Side-chain replacements in a nanobody modelled against a BrnT family toxin

The binder covered a surface of the target where a hydrophobic patch lay between acidic side chains and the exposed edge of a β-strand. The target was a BrnT family toxin from Candidatus Blackburnbacteria, possibly one domain of it, and the binder was a 122-residue nanobody.

Target sequence: MPKPVDLSTIEGFDWDEANTIHIAKHNVDPKEAEEVFFDPRYKTIDDPKHSKTEERFVVYGKTGTERLLTVVFTVRSRKFRVVSARDMNREERRLYGKET

Starting nanobody: QVQLVESGGGLVQAGGSLRLSCAASGRTDGILYNGWFRQAPGKERDIVAAIIGNGRYTYYADSVKGRFTISRDNAKNTVYLQMNSLKPEDTAVYYCNAAKMPLGSLDNETSWGQGTQVTVSS

A model of the two together, with the target as the first chain:
Amino acid sequence: MPKPVDLSTIEGFDWDEANTIHIAKHNVDPKEAEEVFFDPRYKTIDDPKHSKTEERFVVYGKTGTERLLTVVFTVRSRKFRVVSARDMNREERRLYGKET
Amino acid sequence: QVQLVESGGGLVQAGGSLRLSCAASGRTDGILYNGWFRQAPGKERDIVAAIIGNGRYTYYADSVKGRFTISRDNAKNTVYLQMNSLKPEDTAVYYCNAAKMPLGSLDNETSWGQGTQVTVSS
């Protein structure tokens, strides 16, 4: 396919106890993770480490409180499912900070 | 690509209401979300509200929850921000955006309008 994945059919986010508890280990709540998707400067990459069994993606972005997060997610049934969320490391912050 | 034109700003007294419009044209396919952002003098552009899909998910900044409502009319390719109970601290230039999320790209794809001034007097 010559085009990236089209996310125009997305209807929201898929939260349950499992992924909510998992991201809480890094002091991230679901709303913080969601805010990253609305950061107009977000950047994405594929997550090839996990792509064999389930297509995964990474978004880098800033929350409403200026927190910089790395969020790993999948798309299921027209919803984003956050798999993990944590603060960016130094290299990720450098990549996020690049202009253009 | 996507051209966005904001309208509906103006001067209003505290407690009043305004409705902003954001008309989209051009290549509007593939949009993940539309958002409203605002920028007060000397501050960065902050998110106010966002809408995904046919309104199935909406986001509001804490400072505007219960007072502002984002909506979309897909037939008109227009996004609205209804602002009620306005306060002087809502004074800012309001911008709408349309964001596509091309996965696997370090460069996002977002389009911005030119902005519309909202001034709330006490």
């Amino acid at each position: 396919m010559p085009k990236p994945v089209d996310l125009s059919t997305i209807e929201g986010f898929d939260w349950d106890e499992a992924n909510t508890i998992h991201i809480a280990k890094h002091n991230v709540d679901p709303k913080e993770a969601e805010e990253v998707f609305f950061d107009p400067r977000y950047k994405t990459i594929d997550d090839p480490k996990h792509s064999k069994t389930e297509e995964r993606f990474v978004v880098y972005g800033k929350t409403g409180t200026e927190r910089l997060l790395t969020v790993v997610f999948t798309v299921r049934s027209r919803k984003f499912r956050v798999v993990s969320a944590r603060d960016m490391n130094r290299e990720e912050r450098r990549l996020y900070g690049k202009e253009t | 690509q996507v051209q966005l034109v904001e309208s509906g700003g103006g001067l209003v007294q505290a407690g009043g209401s305004l409705r902003l419009s954001c008309a989209a044209s051009g290549r509007t396919d593939g949009i993940l979300y539309n958002g409203w952002f605002r920028q007060a003098p000397g501050k960065e552009r902050d998110i106010v509200a966002a809408i995904i899909g046919n309104g199935r998910y909406t986001y509001y900044a804490d400072s505007v929850k219960g007072r502002f409502t984002i909506s979309r009319d897909n037939a008109k390719n227009t996004v609205y921000l209804q602002m009620n109970s306005l306060k002087p601290e809502d004074t800012a230039v309001y911008y709408c955006n349309a964001a596509k999320m091309p996965l696997g790209s370090l460069d996002n794809e977002t389009s911005w309008g030119q902005g519309t001034q909202v001034t709330v007097s006490s």

All structures were computed, and every statement about binding rested on a prediction rather than a measurement. Numbering ran sequentially along each chain rather than by an antibody scheme, and residues belong to the binder unless marked as the target's. Each variant was built on and compared with the current lead, initially the starting nanobody. Replacements came in groups, so their individual effects could only be inferred.

The first variant was L32N+A50L+R56K+S105A. L32 in CDR1 had packed on target I10 and F80, and in CDR2, A50 had touched target F38 and R56 had formed a salt bridge with target E11. S105 in CDR3 had hydrogen-bonded to target T44. The modelled interaction got weaker. The binder shifted, N32 bonded to the backbone of target S8 and I10, and Y33 lost target F38. Withdrawing leucine from a hydrophobic site may have contributed.

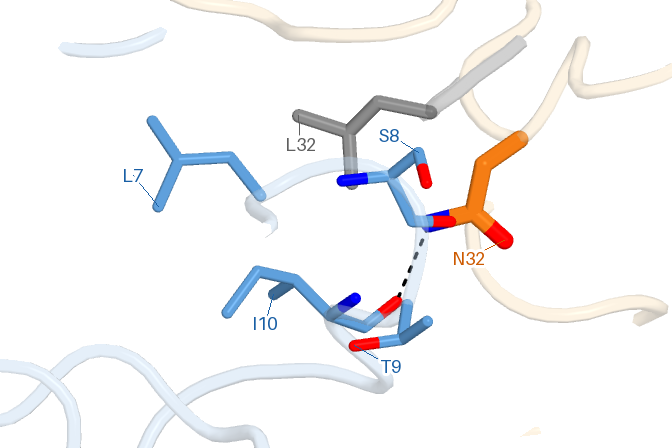
L32N near target L7, S8, T9 and I10, with the old binder laid onto the new pose (old side chain gray, new one orange, target residues blue). Dashes in these pictures mark polar contacts in a single prediction; the text follows the consensus of the predictions, so the two can differ.

In G30S+N34T+G104S+D107E, G30 had grazed target S8 and N34 had made no steady contact. The backbone of G104 had bonded to target T44, and D107 had touched target T100. The result was a predicted loss. Positions 104 and 107 gave up those contacts, and P102 and S105 also lost backbone bonds to target T44, suggesting that CDR3 fitted the strand less well.

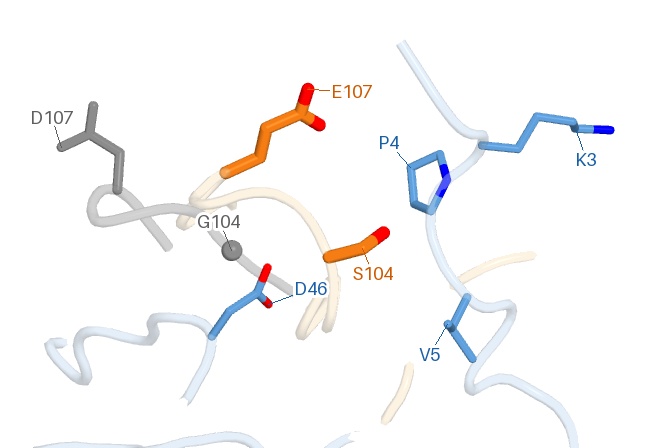
G104S and D107E near target K3, P4, V5 and D46, with the old binder laid onto the new pose.

I31Q+M101I+S105H changed I31, which lay at the fringe near target S8, S105 beside the strand, and M101, which had packed on target L7, F37, Y42 and T44. It was predicted to be very harmful. No reliable pose emerged; possibly branched isoleucine could not reach where flexible methionine had.

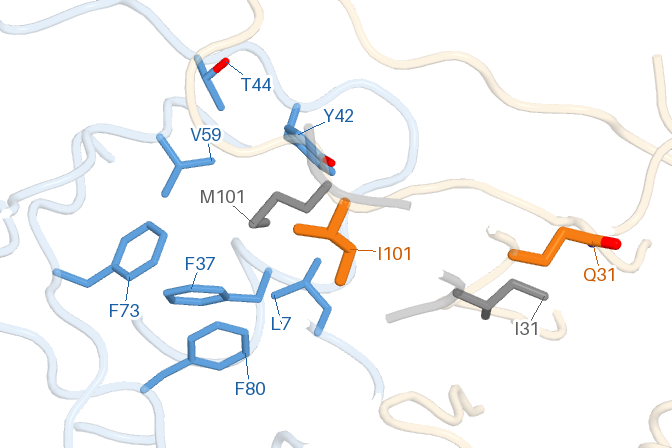
M101I and I31Q with target L7, F37, Y42, T44, V59, F73 and F80.

G30S+Y57N+P102G+S105A followed. Y57 in CDR2 had rested on target G12, F13, E34 and F38 and hydrogen-bonded to target E34, while P102 and S105 had bonded to target T44 and G30 was peripheral. A large predicted loss resulted, and the binder could not be placed with confidence. Asparagine probably covered too little of the surface that the ring had occupied.

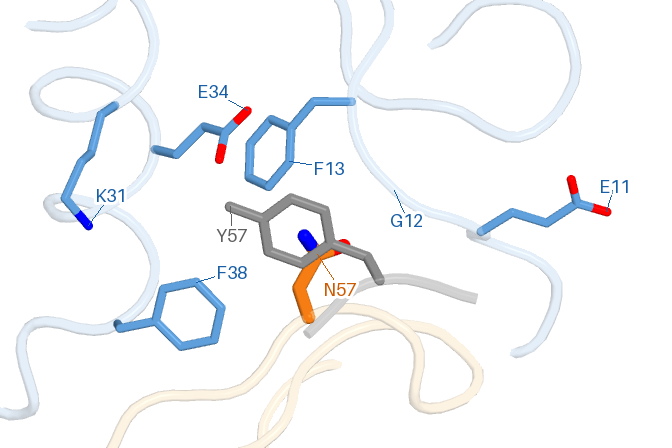
Y57N with target E11, G12, F13, K31, E34 and F38.

A50K+I52L+G53W lay wholly in CDR2. A50 and I52 had shared target F38, I52 had also touched target I10 and E11, and G53 had brushed target I10. The modelled interaction got much weaker, leaving no dependable pose. A charge beside target F38, or a bulky ring in place of glycine, could have obstructed the fit.

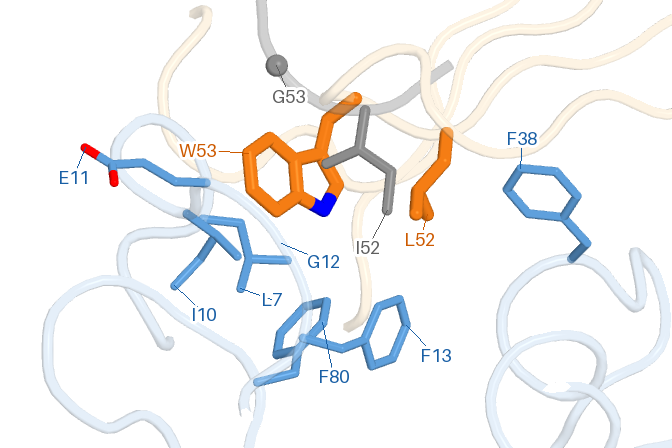
I52L and G53W with target L7, I10, E11, G12, F13, F38 and F80.

I52P+R56L+Y57N+T110V altered the CDR2 residues covering target I10, E11 and F38, along with T110, which had scarcely reached target P40. This brought a large predicted loss and an uncertain pose. Leucine could not keep the salt bridge to target E11, and the ring at 57 was again missing.

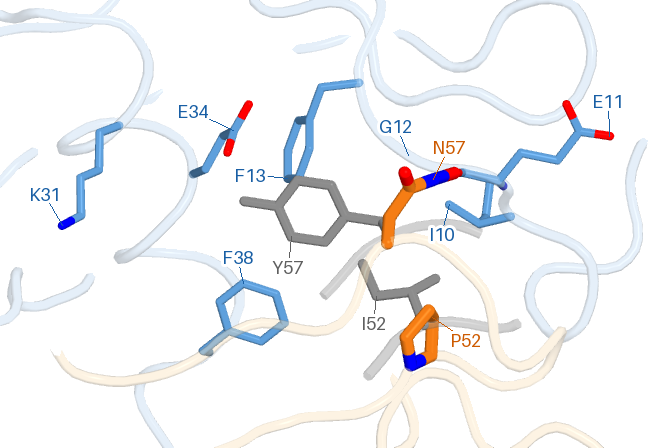
Y57N and I52P with target I10, E11, G12, F13, K31, E34 and F38.

Y57E+K100M+N108Q replaced the tyrosine bonded to target E34 and two CDR3 residues, K100 and N108, that had bonded to target Y42. The combination was predicted to be very harmful, and no convincing complex formed. Besides lacking a ring, glutamate would have brought negative charge close to target E34.

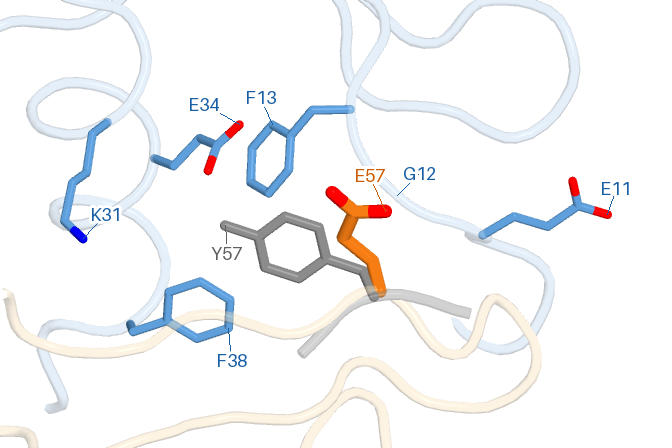
Y57E with target E11, G12, F13, K31, E34 and F38.

In I52L+P102Y+T110I, I52 had packed on target I10, E11 and F38, the P102 backbone had bonded to target T44, and T110 had grazed target P40. The variant gave a predicted gain and became the current lead. L52 packed on target I10, G12 and F38, Y102 kept the backbone bond, and I110 settled against target P40, plausibly adding hydrophobic burial. The earlier loss with I52L therefore probably came from A50K or G53W.

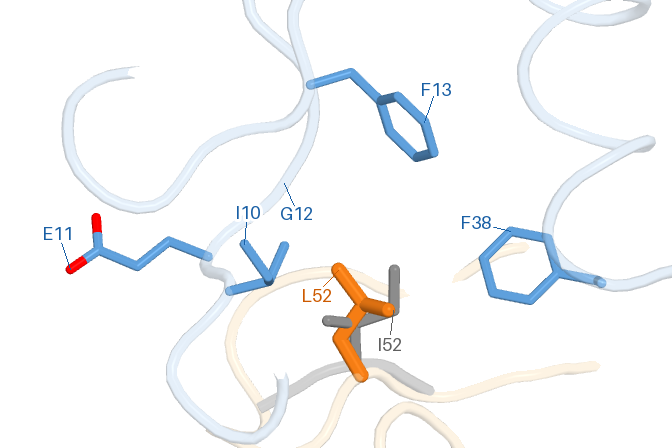
I52L with target I10, E11, G12, F13 and F38.

N54S+Y59W+K100S+L106G came next. N54 had touched target E11, and Y59 had packed on target K31, E35 and F38 while bonding to target E35. K100 had lain just within reach of target Y42, and L106 had packed on target K43, I45 and L95. The modelled interaction got stronger, and all four replacements were carried forward. S54 bonded to the backbone of target S8 and I10, the S100 backbone to target Y42, and N108 to target T44. These bonds may have outweighed the packing lost at 106 and the bond lost at 59.

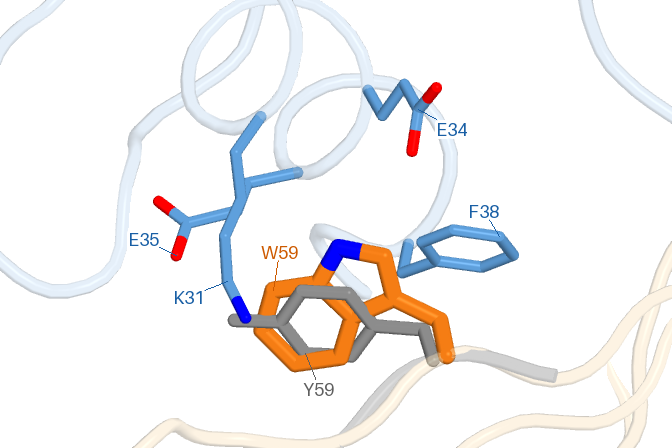
Y59W with target K31, E34, E35 and F38.

L32Q+Y33R+L52I+A99Y changed L32, which had packed on target Y42 and F80, and Y33, which had packed on target F38 and bonded to its backbone. L52 had contacted target I10 and F38, and A99 had skimmed target Y42. The predicted loss was large, with no trustworthy pose. Glutamine and arginine were probably poor partners for this aromatic patch.

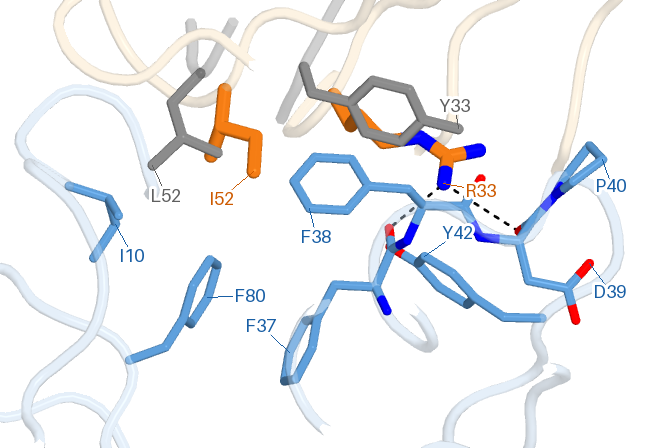
Y33R and L52I with target I10, F37, F38, D39, P40, Y42 and F80.

L52M+Y57R+L103K+S105D involved L52 on target I10 and F38, Y57 on target G12, F13 and E34, and S105 near target D46. L103 had nestled among target V5, L7, F57 and F73. The modelled interaction weakened sharply and the pose was unresolved. Lysine would have carried charge into a hydrophobic pocket, aspartate would have faced an acid, and position 57 again lacked its ring.

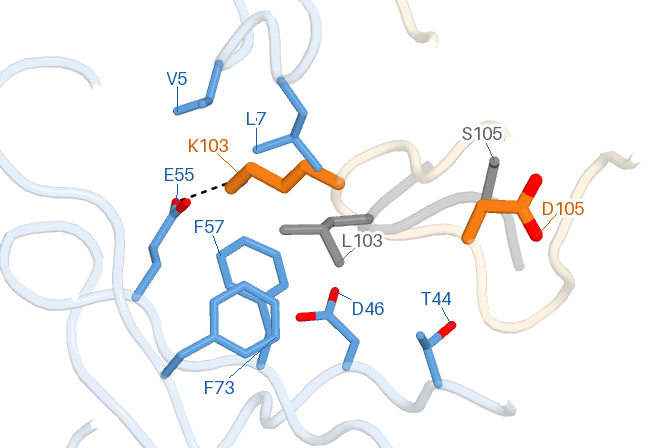
L103K and S105D with target V5, L7, T44, D46, E55, F57 and F73.

In G30S+L32M+Y33F+R56K, G30 had bordered target S8, L32 had touched target Y42 and F80, Y33 had bonded to target F38, and R56 had packed on target E11. These replacements were predicted to be harmful. M32 reached target L7 and F80, and K56 formed a salt bridge with target E11. However, F33 packed without hydrogen-bonding, and S54 and S100 each lost a backbone bond, which may explain the decline.

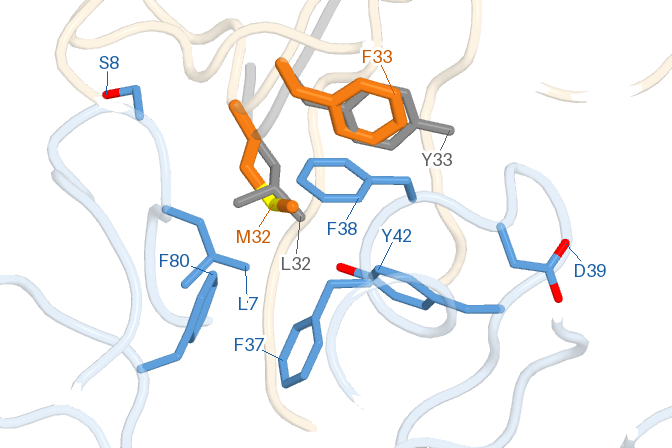
L32M and Y33F with target L7, S8, F37, F38, D39, Y42 and F80.

Y33W+W59Y+S100K+Y102N included reversions at 59 and 100. Y33 and W59 had both packed on target F38, S100 had bonded to target Y42, and Y102 had only grazed target T44. The set was predicted to be helpful and became the current lead. W33 packed on target F38 and bonded to target Y42 and the backbone of target F37. Y59 regained target E35, and the N102 backbone bonded to target T44, although position 100 lost its bond. Rings that both packed and donated hydrogen bonds apparently suited this surface.

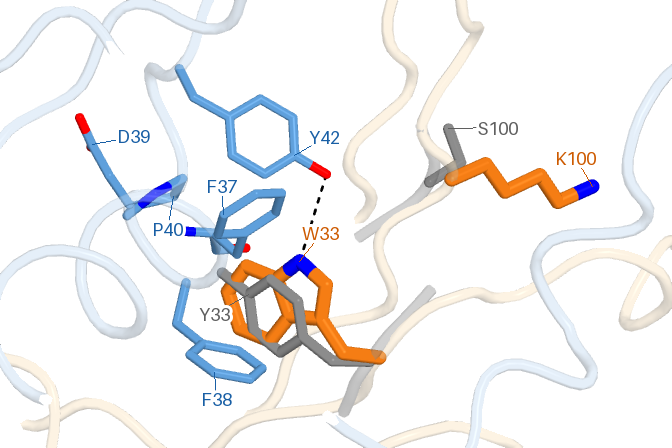
Y33W and S100K with target F37, F38, D39, P40 and Y42.

W33Y+Y57F+A99P changed the tryptophan bonded to target F37 and Y42, the tyrosine bonded to target E34, and A99 at the edge of target Y42. A predicted loss followed. Y33 returned to bonding with target F38, and P99 remained marginal. The new phenylalanine at 57 kept most of the packing but lost target E34, suggesting that the hydroxyl had been useful.

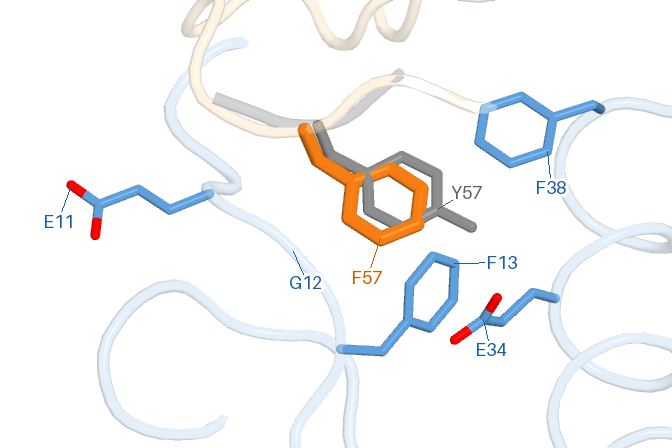
Y57F with target E11, G12, F13, E34 and F38.

In L32H+L52W+N102P, L32 had packed on target L7, I10 and F80, L52 on target I10, E11 and F38, and N102 had bonded to target T44. The modelled interaction became far weaker. P102 kept the backbone bond, and W52 spread onto target L7, F37 and F80, but H32 left target I10 and F80, W33 lost its bond to target F37, and Y57 lost packing on target E34. The larger ring may have crowded its neighbours.

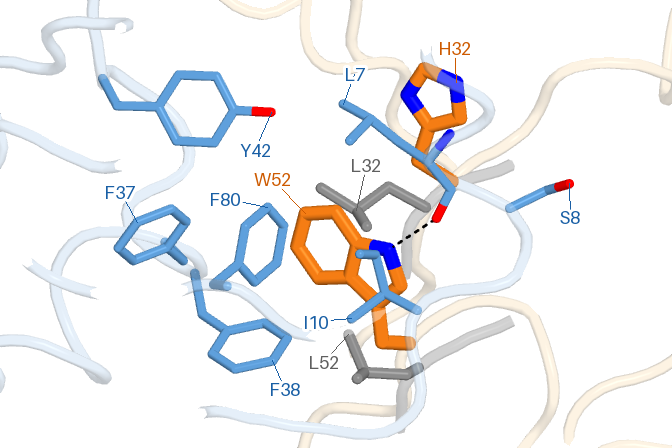
L52W and L32H with target L7, S8, I10, F37, F38, Y42 and F80.

L52I+S54F+N102S replaced L52 on the hydrophobic patch, S54, which had bonded to the backbone of target I10, and N102 beside target T44. The outcome was a large predicted loss without a credible pose. Since isoleucine had been accommodated in the starting design, the bulky, non-bonding side chain of F54 was the likelier cause.

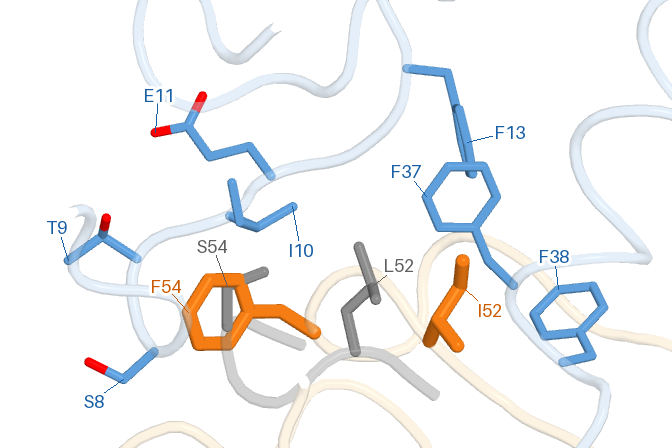
L52I and S54F with target S8, T9, I10, E11, F13, F37 and F38.

The best design overall carried Y33W+I52L+N54S+P102N+L106G+T110I relative to the start. Its interface was modelled with confidence, and its predicted interaction was far stronger than the starting nanobody's.

Final nanobody: QVQLVESGGGLVQAGGSLRLSCAASGRTDGILWNGWFRQAPGKERDIVAAILGSGRYTYYADSVKGRFTISRDNAKNTVYLQMNSLKPEDTAVYYCNAAKMNLGSGDNEISWGQGTQVTVSS

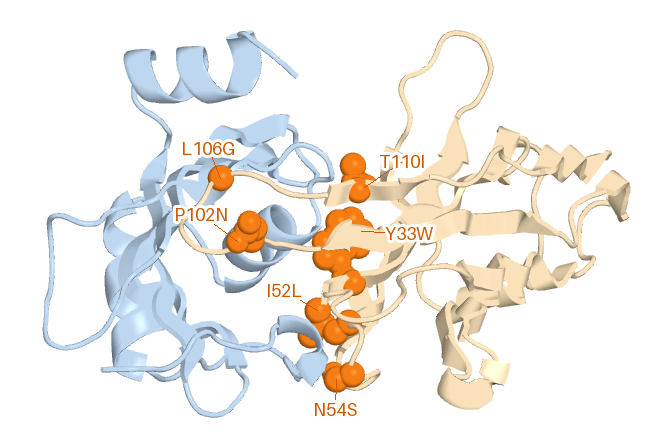
The whole final complex, with the target pale blue, the binder pale orange and side chains differing from the start as orange spheres.

Overall, the predictions favored leucines at 32 and 52 over target I10, with M101 and L103 reaching the hydrophobic surface around target L7. Around target F38 they favored aromatic hydrogen-bond donors: W33, Y57 facing target E34, and Y59 facing target E35. The preferred design also placed a small polar residue at 54, R56 beside target E11, I110 on target P40, and the CDR3 backbone along target T44, where position 102 accepted varied side chains. Predicted losses accompanied charged or polar residues at 32 and 103, charge at 33 and 50, bulky rings at 52 to 54, and every replacement of Y57, although no variant tested any of these alone.